Researcher: The target is Immunity protein 70 of a polymorphic toxin system, from Pseudomonadota, and the binder is a 72-residue minibinder.
Target sequence: MGIGIQLGRVTDEIGSSDFLYAFFSTITGNLEPDGWGSRFPIIMKQFYTGCVQKSDAAAALSEMHVIRTELAEMPPAHAIWSLDDRAQRPPWGDDIAPEIDSLGTYFVTAHGRDLITLLIDVLEALQEGEDTSARIVDY
Starting binder, the first incumbent: QLSRAEFVAAFYSEFQKFLQKYAPERDRRRRRRRRGEDEEEDEEEIEFRRELSEFKEIAREYNIPDYYFDDQ

Computed backbone of the complex, before any changes:
Amino acid sequence: MGIGIQLGRVTDEIGSSDFLYAFFSTITGNLEPDGWGSRFPIIMKQFYTGCVQKSDAAAALSEMHVIRTELAEMPPAHAIWSLDDRAQRPPWGDDIAPEIDSLGTYFVTAHGRDLITLLIDVLEALQEGEDTSARIVDY
Amino acid sequence: QLSRAEFVAAFYSEFQKFLQKYAPERDRRRRRRRRGEDEEEDEEEIEFRRELSEFKEIAREYNIPDYYFDDQ
Repeated sequence: MGIGIQLGRVTDEIGSSDFLYAFFSTITGNLEPDGWGSRFPIIMKQFYTGCVQKSDAAAALSEMHVIRTELAEMPPAHAIWSLDDRAQRPPWGDDIAPEIDSLGTYFVTAHGRDLITLLIDVLEALQEGEDTSARIVDY
Repeated sequence: QLSRAEFVAAFYSEFQKFLQKYAPERDRRRRRRRRGEDEEEDEEEIEFRRELSEFKEIAREYNIPDYYFDDQ
């Protein structure tokens, strides 16, 4: 069983909770010198621990656009697989697709989706549609 | 000849490269589906699922630890 993002009746698969944590660890360890959620409270606190309400979708999108832009300026070597153990390496080591030249495209779900793009797409659908929240679920 | 650790790393390296190869089109296909568009599978989606199944079968056959697919 893995982790997904649910919006209404659709759940988009991500992968393991360890993979999701690696993404959030990379954000906070590289972009949040004042600690978890200090720059991106909606993504890092509300979304990661539960859900984003429709009323916060615009703010969540603003956070995700900054995250995408700033991670795109960083090399893949700056990925932090676990904030709790900085020596831990990703399963694939350093042998990655040559097209991945930054953290902006580094995170691909175990089901073949660019994770940043998926999150932005879900938040856009939350903002535009009739659903009241987007949430991280077990599936 | 590879050690167990090298074999596992090689598996995940090839798997990640496979996933990256398909990610742009799969992102576009997801957006089309959310907008209520075409449900018919194309050849690329069929090939993606076939290759994904092959990777999962190798992982099961060789007892490759799951750092990425599922929670344990």

Modeller: The structures and the outcomes discussed here are all computed: they come from predicted complexes judged at the binding interface, not from measurements.

Researcher: First trial. Q20, in the binder's helix 1, packs on the target's A97 and I100. If Q20->R were made, would you call the result a stronger or weaker binder?

Modeller: Weaker, by prediction, so the incumbent stays. R20 finds no placement the model is confident of. Perhaps a long, charged side chain suits poorly a spot lined by alanine and isoleucine.

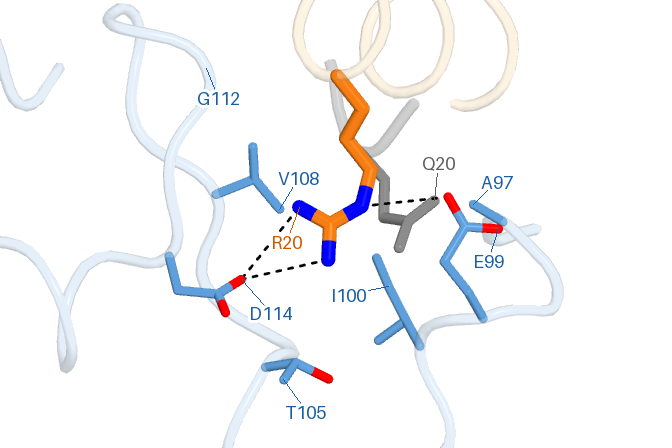
Q20->R, with the old side chain in gray, the new one in orange and target residues A97, E99, I100, T105, V108, G112 and D114 in blue. In every panel, a dashed line is a polar contact in that particular model; the text goes by what most predictions agree on, which may be fewer bonds.

Researcher: Further along helix 1, R26 hydrogen-bonds through its side chain to the backbone of the target's H111 and packs on G112. Does the R26->Y variant retain, exceed or fall short of the incumbent's binding?

Modeller: It is predicted to fall short, and R26 is kept. Y26 has no reliable position in the model. Tyrosine is uncharged and shaped quite differently, so it may not replace arginine's hydrogen bond.

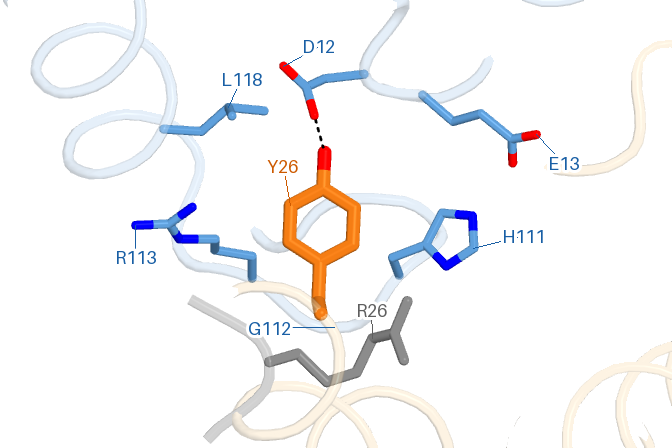
R26->Y beside target residues D12, E13, H111, G112, R113 and L118.

Researcher: Next, a pair in the binder's C-terminal loop: Y67->R + F69->W. Y67 packs on the target's P91, and its backbone hydrogen-bonds to S16. F69 only grazes G15, S16 and A110. Does the binder attach to the target better than before?

Modeller: No, it is expected to attach less well, and neither mutation is carried forward. Both new side chains are placed without confidence. The two changes came together, so the loss can't be assigned to either, and the contacts offer no clear reason.

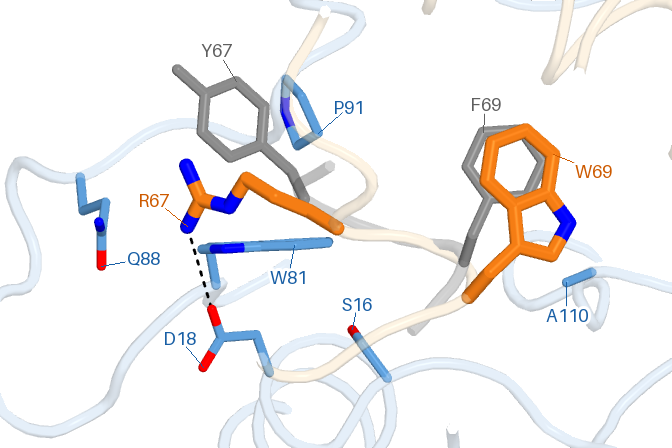
Y67->R + F69->W, with target residues S16, D18, W81, Q88, P91 and A110.

Researcher: Back in helix 1, Q16 packs on the target's W92 and I96, and its side chain hydrogen-bonds to the backbone of A97. D27 forms a salt bridge with the target's R113. Does the Q16->R + D27->E variant still hold on as well?

Modeller: No, the prediction is a weaker hold, and the incumbent is unchanged. Neither R16 nor E27 settles convincingly. Glutamate keeps the negative charge but is longer, while arginine adds a positive charge; either change could matter, and this trial can't separate them.

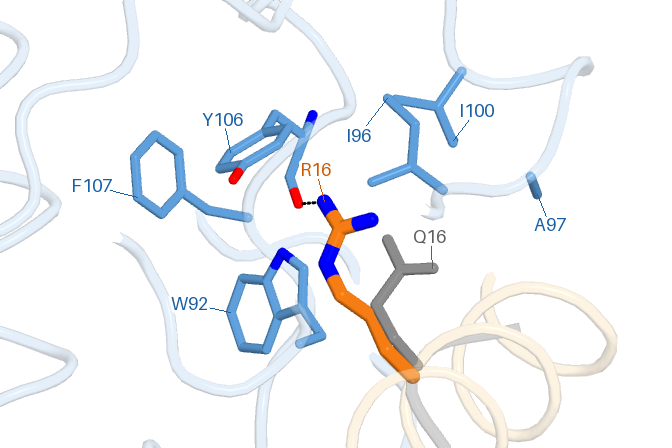
Q16->R near target residues W92, I96, A97, I100, Y106 and F107.

Researcher: What does L19->V + A23->Y do to affinity for the target? Both sit in helix 1: L19 packs on the target's A110 and G112, while A23 is at the edge of contact with V108, G112 and D114.

Modeller: It reduces the predicted affinity, so L19 and A23 stay. No trustworthy position emerges for V19 or Y23. Tyrosine is much bulkier than alanine and may crowd that edge, but the valine change is mixed in with it.

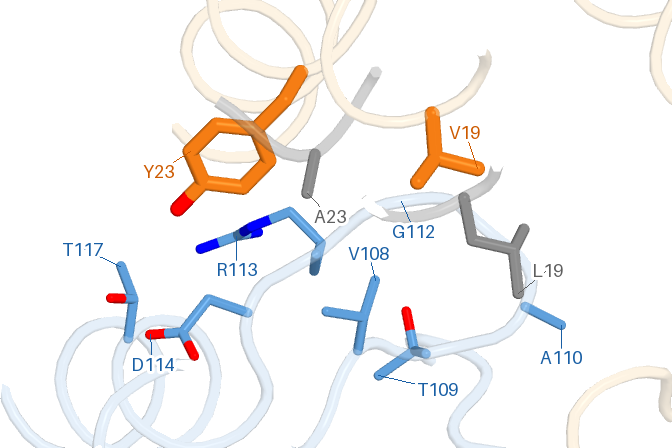
L19->V + A23->Y, with target residues V108, T109, A110, G112, R113, D114 and T117.

Researcher: Take position 19 alone, then. L19 still packs on A110 and G112. Would L19->F hurt how this binder sticks to the target?

Modeller: Yes, it's predicted to hurt, and leucine remains. The model can't place F19 with confidence. A larger aromatic ring may be too big against the small alanine and glycine.

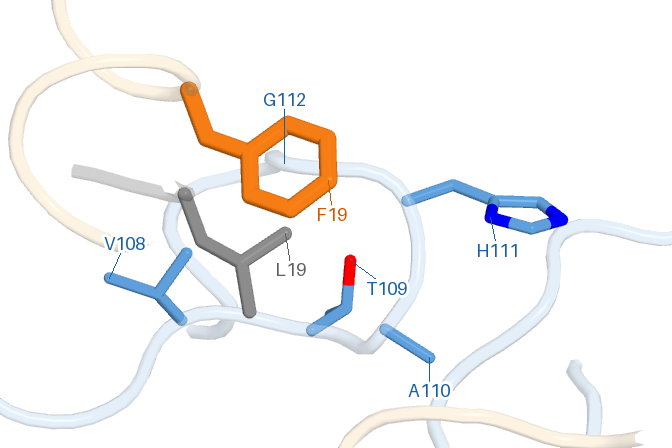
L19->F facing target residues V108, T109, A110, H111 and G112.

Researcher: At the binder's C-terminal end, D70 packs on the target's M1. D71 shares a backbone-to-backbone hydrogen bond with M1, and its side chain hydrogen-bonds to both the backbone and side chain of S17, though it also lies near the like-charged D138. If D70->S + D71->T were made, would the result be a stronger or weaker binder?

Modeller: Weaker, according to the prediction; both aspartates stay. S70 and T71 are left without a dependable position. The pair removes two negative charges, so easing the closeness to D138 evidently doesn't pay for the change as a whole. Which mutation costs more is unknown.

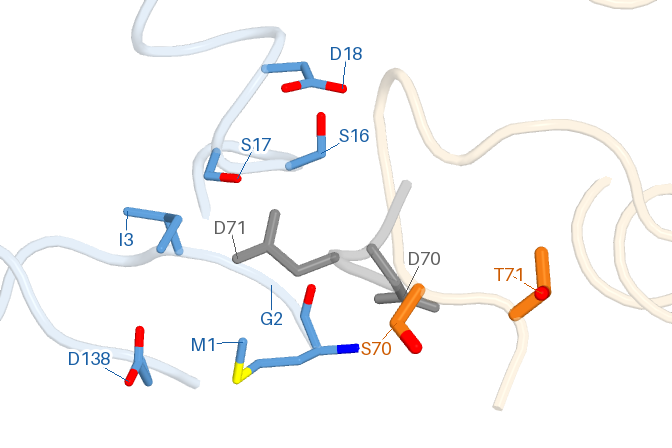
D70->S + D71->T, with target residues M1, G2, I3, S16, S17, D18 and D138.

Researcher: S13, near the start of helix 1, packs on the target's D95 and hydrogen-bonds through its side chain to that residue's backbone and side chain. Does S13->Y retain, exceed or fall short of the incumbent's binding?

Modeller: It falls short in the prediction, so S13 is kept. Y13 is not confidently positioned. Tyrosine has a hydroxyl too, but its bulk may not fit where a small serine sits close to D95.

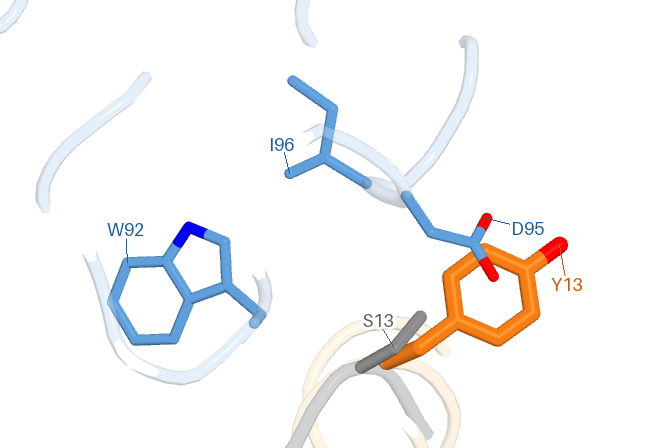
S13->Y, the variant laid onto the earlier design's pose, with target residues W92, D95 and I96.

Researcher: R30, in helix 1, packs on the target's D12, R113 and L118. It forms a salt bridge with D12 but also sits close to R113, another positive charge. After R30->G, does the binder attach better than before?

Modeller: Yes, far better by prediction, and G30 enters the incumbent. Glycine has no side chain to offer and merely skims R113. The salt bridge with D12 is gone, but so is the clash of like charges, and that relief may be worth more.

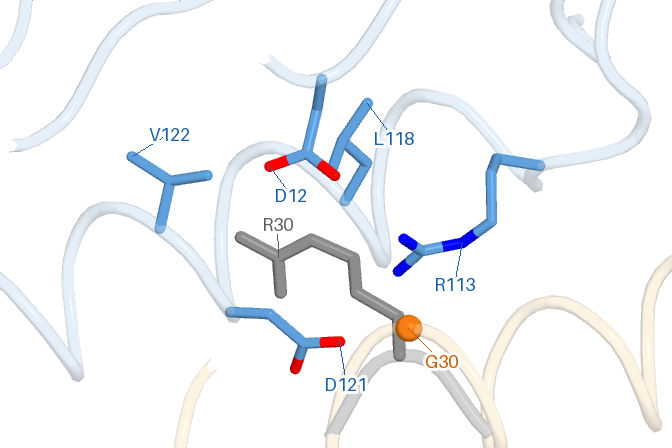
R30->G, with target residues D12, R113, L118, D121 and V122.

Researcher: With G30 in place, consider F15->R + R26->P in helix 1. F15 lightly meets the target's A110; R26 hydrogen-bonds to the backbone of H111 and packs on G112. Does this variant hold onto the target as well as before?

Modeller: No, its predicted hold is far weaker, and both mutations are dropped. Neither new residue has a confident location. Proline commonly disrupts helices and can't supply arginine's hydrogen bond, which may contribute, but the pair leaves the blame shared.

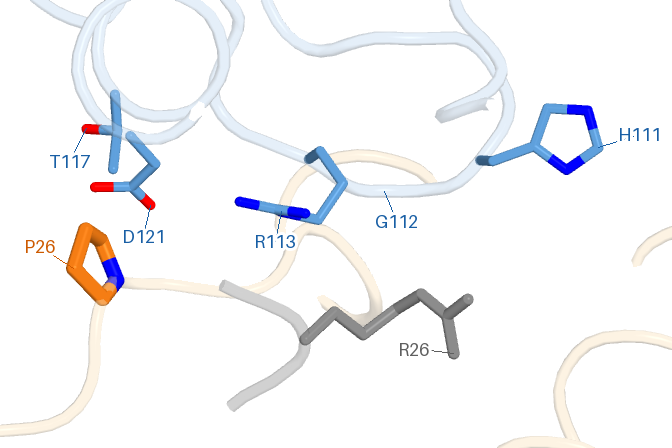
R26->P, the variant laid onto the earlier design's pose, with target residues H111, G112, R113, T117 and D121.

Researcher: R26->Y was tried on the starting design; now it is tried on the incumbent with G30. R26 has the same contacts, with H111's backbone and G112. What does the mutation do to affinity now?

Modeller: It reduces it, by a large predicted margin, and R26 stays. Y26 again lacks a confident placement. The new background doesn't rescue tyrosine, which fits the idea that arginine's hydrogen bond is hard to replace.

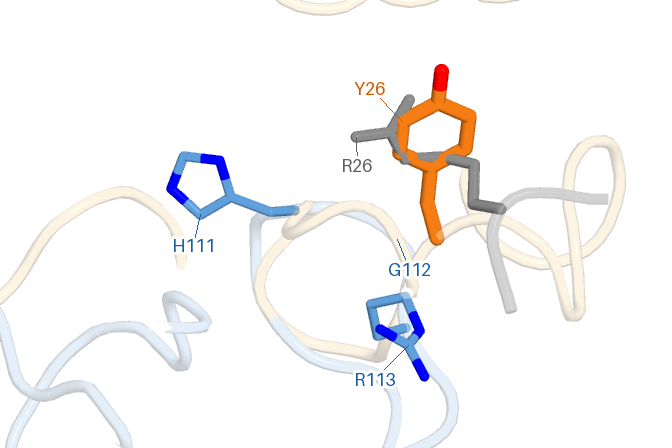
R26->Y, the variant laid onto the earlier design's pose, with target residues H111, G112 and R113.

Researcher: Y12, early in helix 1, packs on the target's P91 and W92. Would Y12->F hurt how this binder sticks to the target?

Modeller: Yes, it's predicted to hurt badly, and tyrosine is retained. Yet F12 packs on the same P91 and W92. Only the hydroxyl is lost, and no listed contact depends on it, so the contacts don't explain the result.

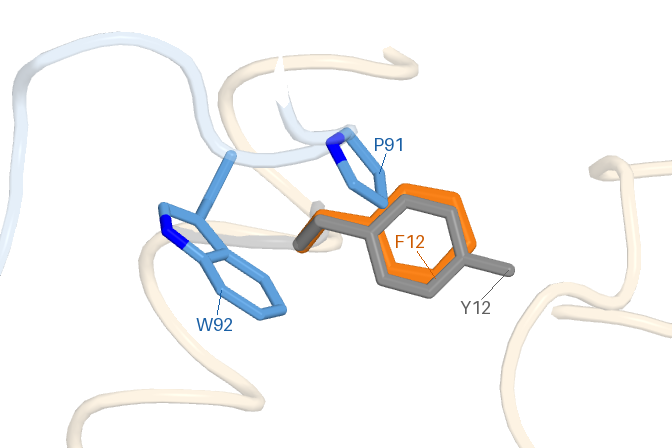
Y12->F against target residues P91 and W92.

Researcher: Position 26 once more, with a milder change. R26 bonds to H111's backbone and packs on G112. If R26->K were made, would the binder be stronger or weaker?

Modeller: Much weaker in the prediction, so arginine holds its place. K26 has no confident position, even though it keeps the positive charge. Charge alone therefore seems insufficient; arginine's larger, differently shaped end group may be what matters.

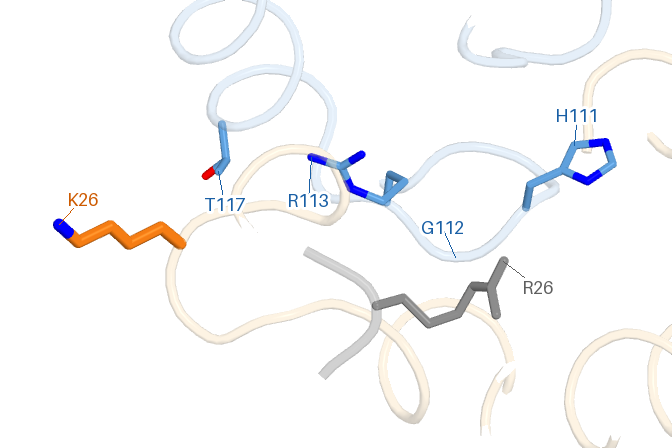
R26->K, the variant laid onto the earlier design's pose, with target residues H111, G112, R113 and T117.

Researcher: R33, also in helix 1, has no steady contact with the target. Does R33->Y retain, exceed or fall short of the incumbent's binding?

Modeller: It falls far short, as predicted, and R33 remains. Y33 isn't confidently placed either. With no steady contact to lose, the interface gives no explanation.

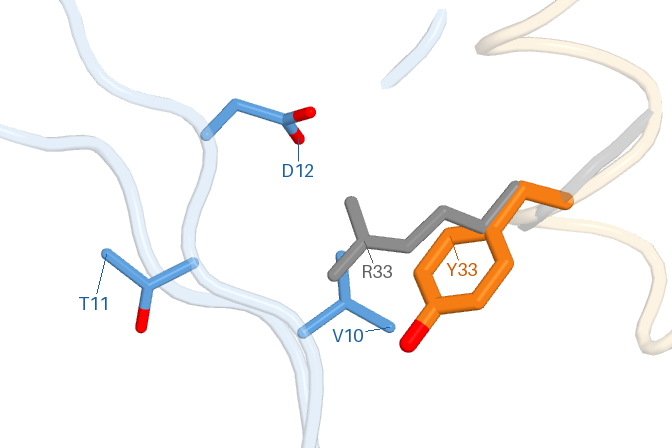
R33->Y near target residues V10, T11 and D12.

Researcher: Now Q20->V + Y67->K. In helix 1, Q20 packs on the target's A97 and I100. In the loop, Y67 packs on P91 while its backbone hydrogen-bonds to S16. Does the binder attach better after this change?

Modeller: Yes, the predicted gain is large, and both mutations join the incumbent. V20 packs on A97, E99, I100 and V108, while K67 keeps both of Y67's contacts. Elsewhere, L19 gains packing on H111 and Y68's side chain a hydrogen bond to T109's backbone, while D70 loses its packing on M1. Valine's greasy side chain plausibly suits this mostly nonpolar patch, though the trial doesn't isolate it from lysine.

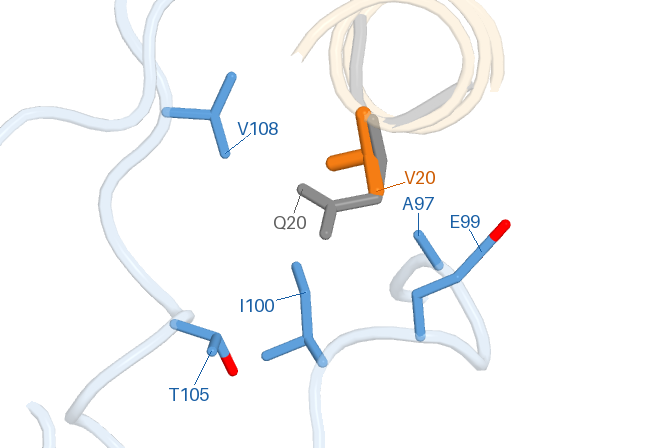
Q20->V, with target residues A97, E99, I100, T105 and V108.

Researcher: With V20 and K67 in place, try Q16->F + V20->F. Q16 packs on the target's W92 and I96 and hydrogen-bonds to A97's backbone; V20 packs on A97, E99, I100 and V108. Does the variant still hold on as well?

Modeller: No, the prediction is a far weaker hold, so Q16 and V20 stay. Neither phenylalanine is placed with confidence. Two bulky rings may overfill the space, and F16 can't make glutamine's side-chain hydrogen bond; the trial doesn't say which matters more.

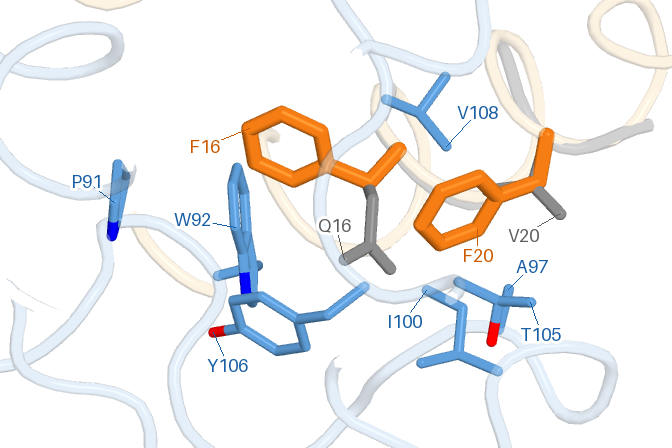
V20->F + Q16->F, the variant laid onto the earlier design's pose, with target residues P91, W92, A97, I100, T105, Y106 and V108.

Researcher: L19 now packs on the target's A110, H111 and G112. What does L19->A do to affinity?

Modeller: It raises the predicted affinity, a plain gain, and A19 becomes part of the incumbent. A19 itself packs only on A110, but the binder's F15 now packs on A110 and F48, in helix 2, on G112. The smaller side chain may leave room for those two aromatic neighbours.

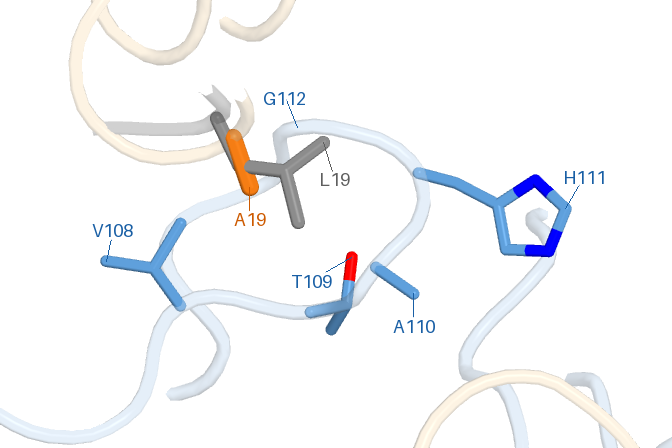
L19->A, with target residues V108, T109, A110, H111 and G112.

Researcher: Y68, in the C-terminal loop, packs on the target's F19, W92, T109 and A110. Its side chain hydrogen-bonds to the backbones of V108 and T109, and its own backbone bonds to S16's backbone and side chain. Would Y68->R hurt how the binder sticks?

Modeller: Yes, the predicted harm is large, and Y68 is kept. R68 has no confident position. Arginine lacks the aromatic ring that packs among F19 and W92, a likely part of the loss.

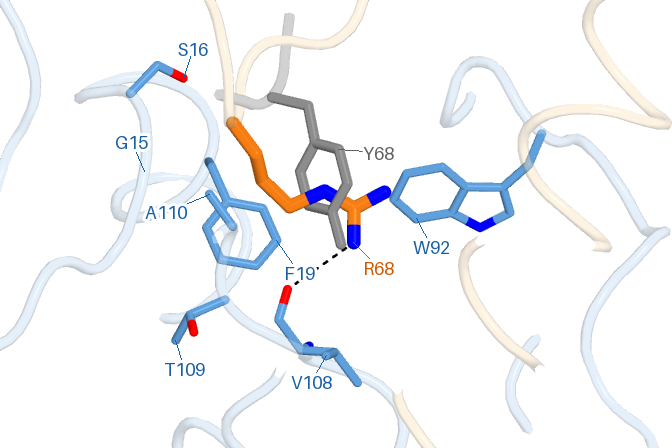
Y68->R, with target residues G15, S16, F19, W92, V108, T109 and A110.

Researcher: Which design stands as the overall best?

Modeller: The incumbent carrying R30->G, Q20->V, Y67->K and L19->A, predicted to be far better than the starting design.
Final binder: QLSRAEFVAAFYSEFQKFAVKYAPERDRRGRRRRRGEDEEEDEEEIEFRRELSEFKEIAREYNIPDKYFDDQ

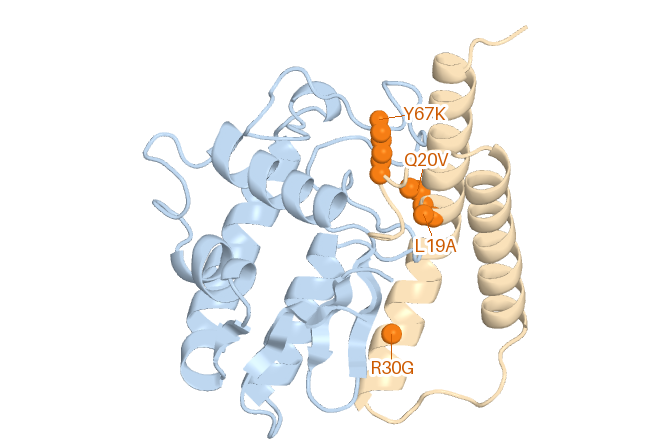
The whole final complex, target in pale blue and binder in pale orange, with the side chains that differ from the start as orange spheres.

Researcher: So what does this target want from a binder?

Modeller: The predictions favor a helix 1 whose side chains are matched closely in size and polarity, backed by a C-terminal loop.

At 26, they favor arginine reaching the backbone of the target's H111: tyrosine and lysine both fail, and proline fails alongside another change. At 20, valine suits the patch around A97, I100 and V108; arginine does worse there, and phenylalanine does too, though only in a pair. At 19, small is best: alanine beats leucine, and phenylalanine loses to it. Valine there was tried only with A23->Y, so it remains unsettled.

Position 13 wants a small polar serine beside D95, and position 12 wants tyrosine against P91 and W92, for reasons the contacts don't show. Glutamine at 16 is worth keeping, though both of its replacements came in pairs. At 30, avoid a positive charge crowding the target's R113; glycine is the only replacement tried.

In the loop, Y68 is the aromatic anchor to preserve. Lysine is tolerated at 67, and the aspartates at 70 and 71 are best kept as a pair, since they were only changed together. The binder's K17, D27, R31 and R34 form salt bridges with the target's D95, R113, D121 and D12. Those look worth keeping, but only D27 was varied, and never alone.

Above all, avoid bulk where the fit is close, and don't assume that a residue without contacts is free to change: R33->Y is predicted to be costly.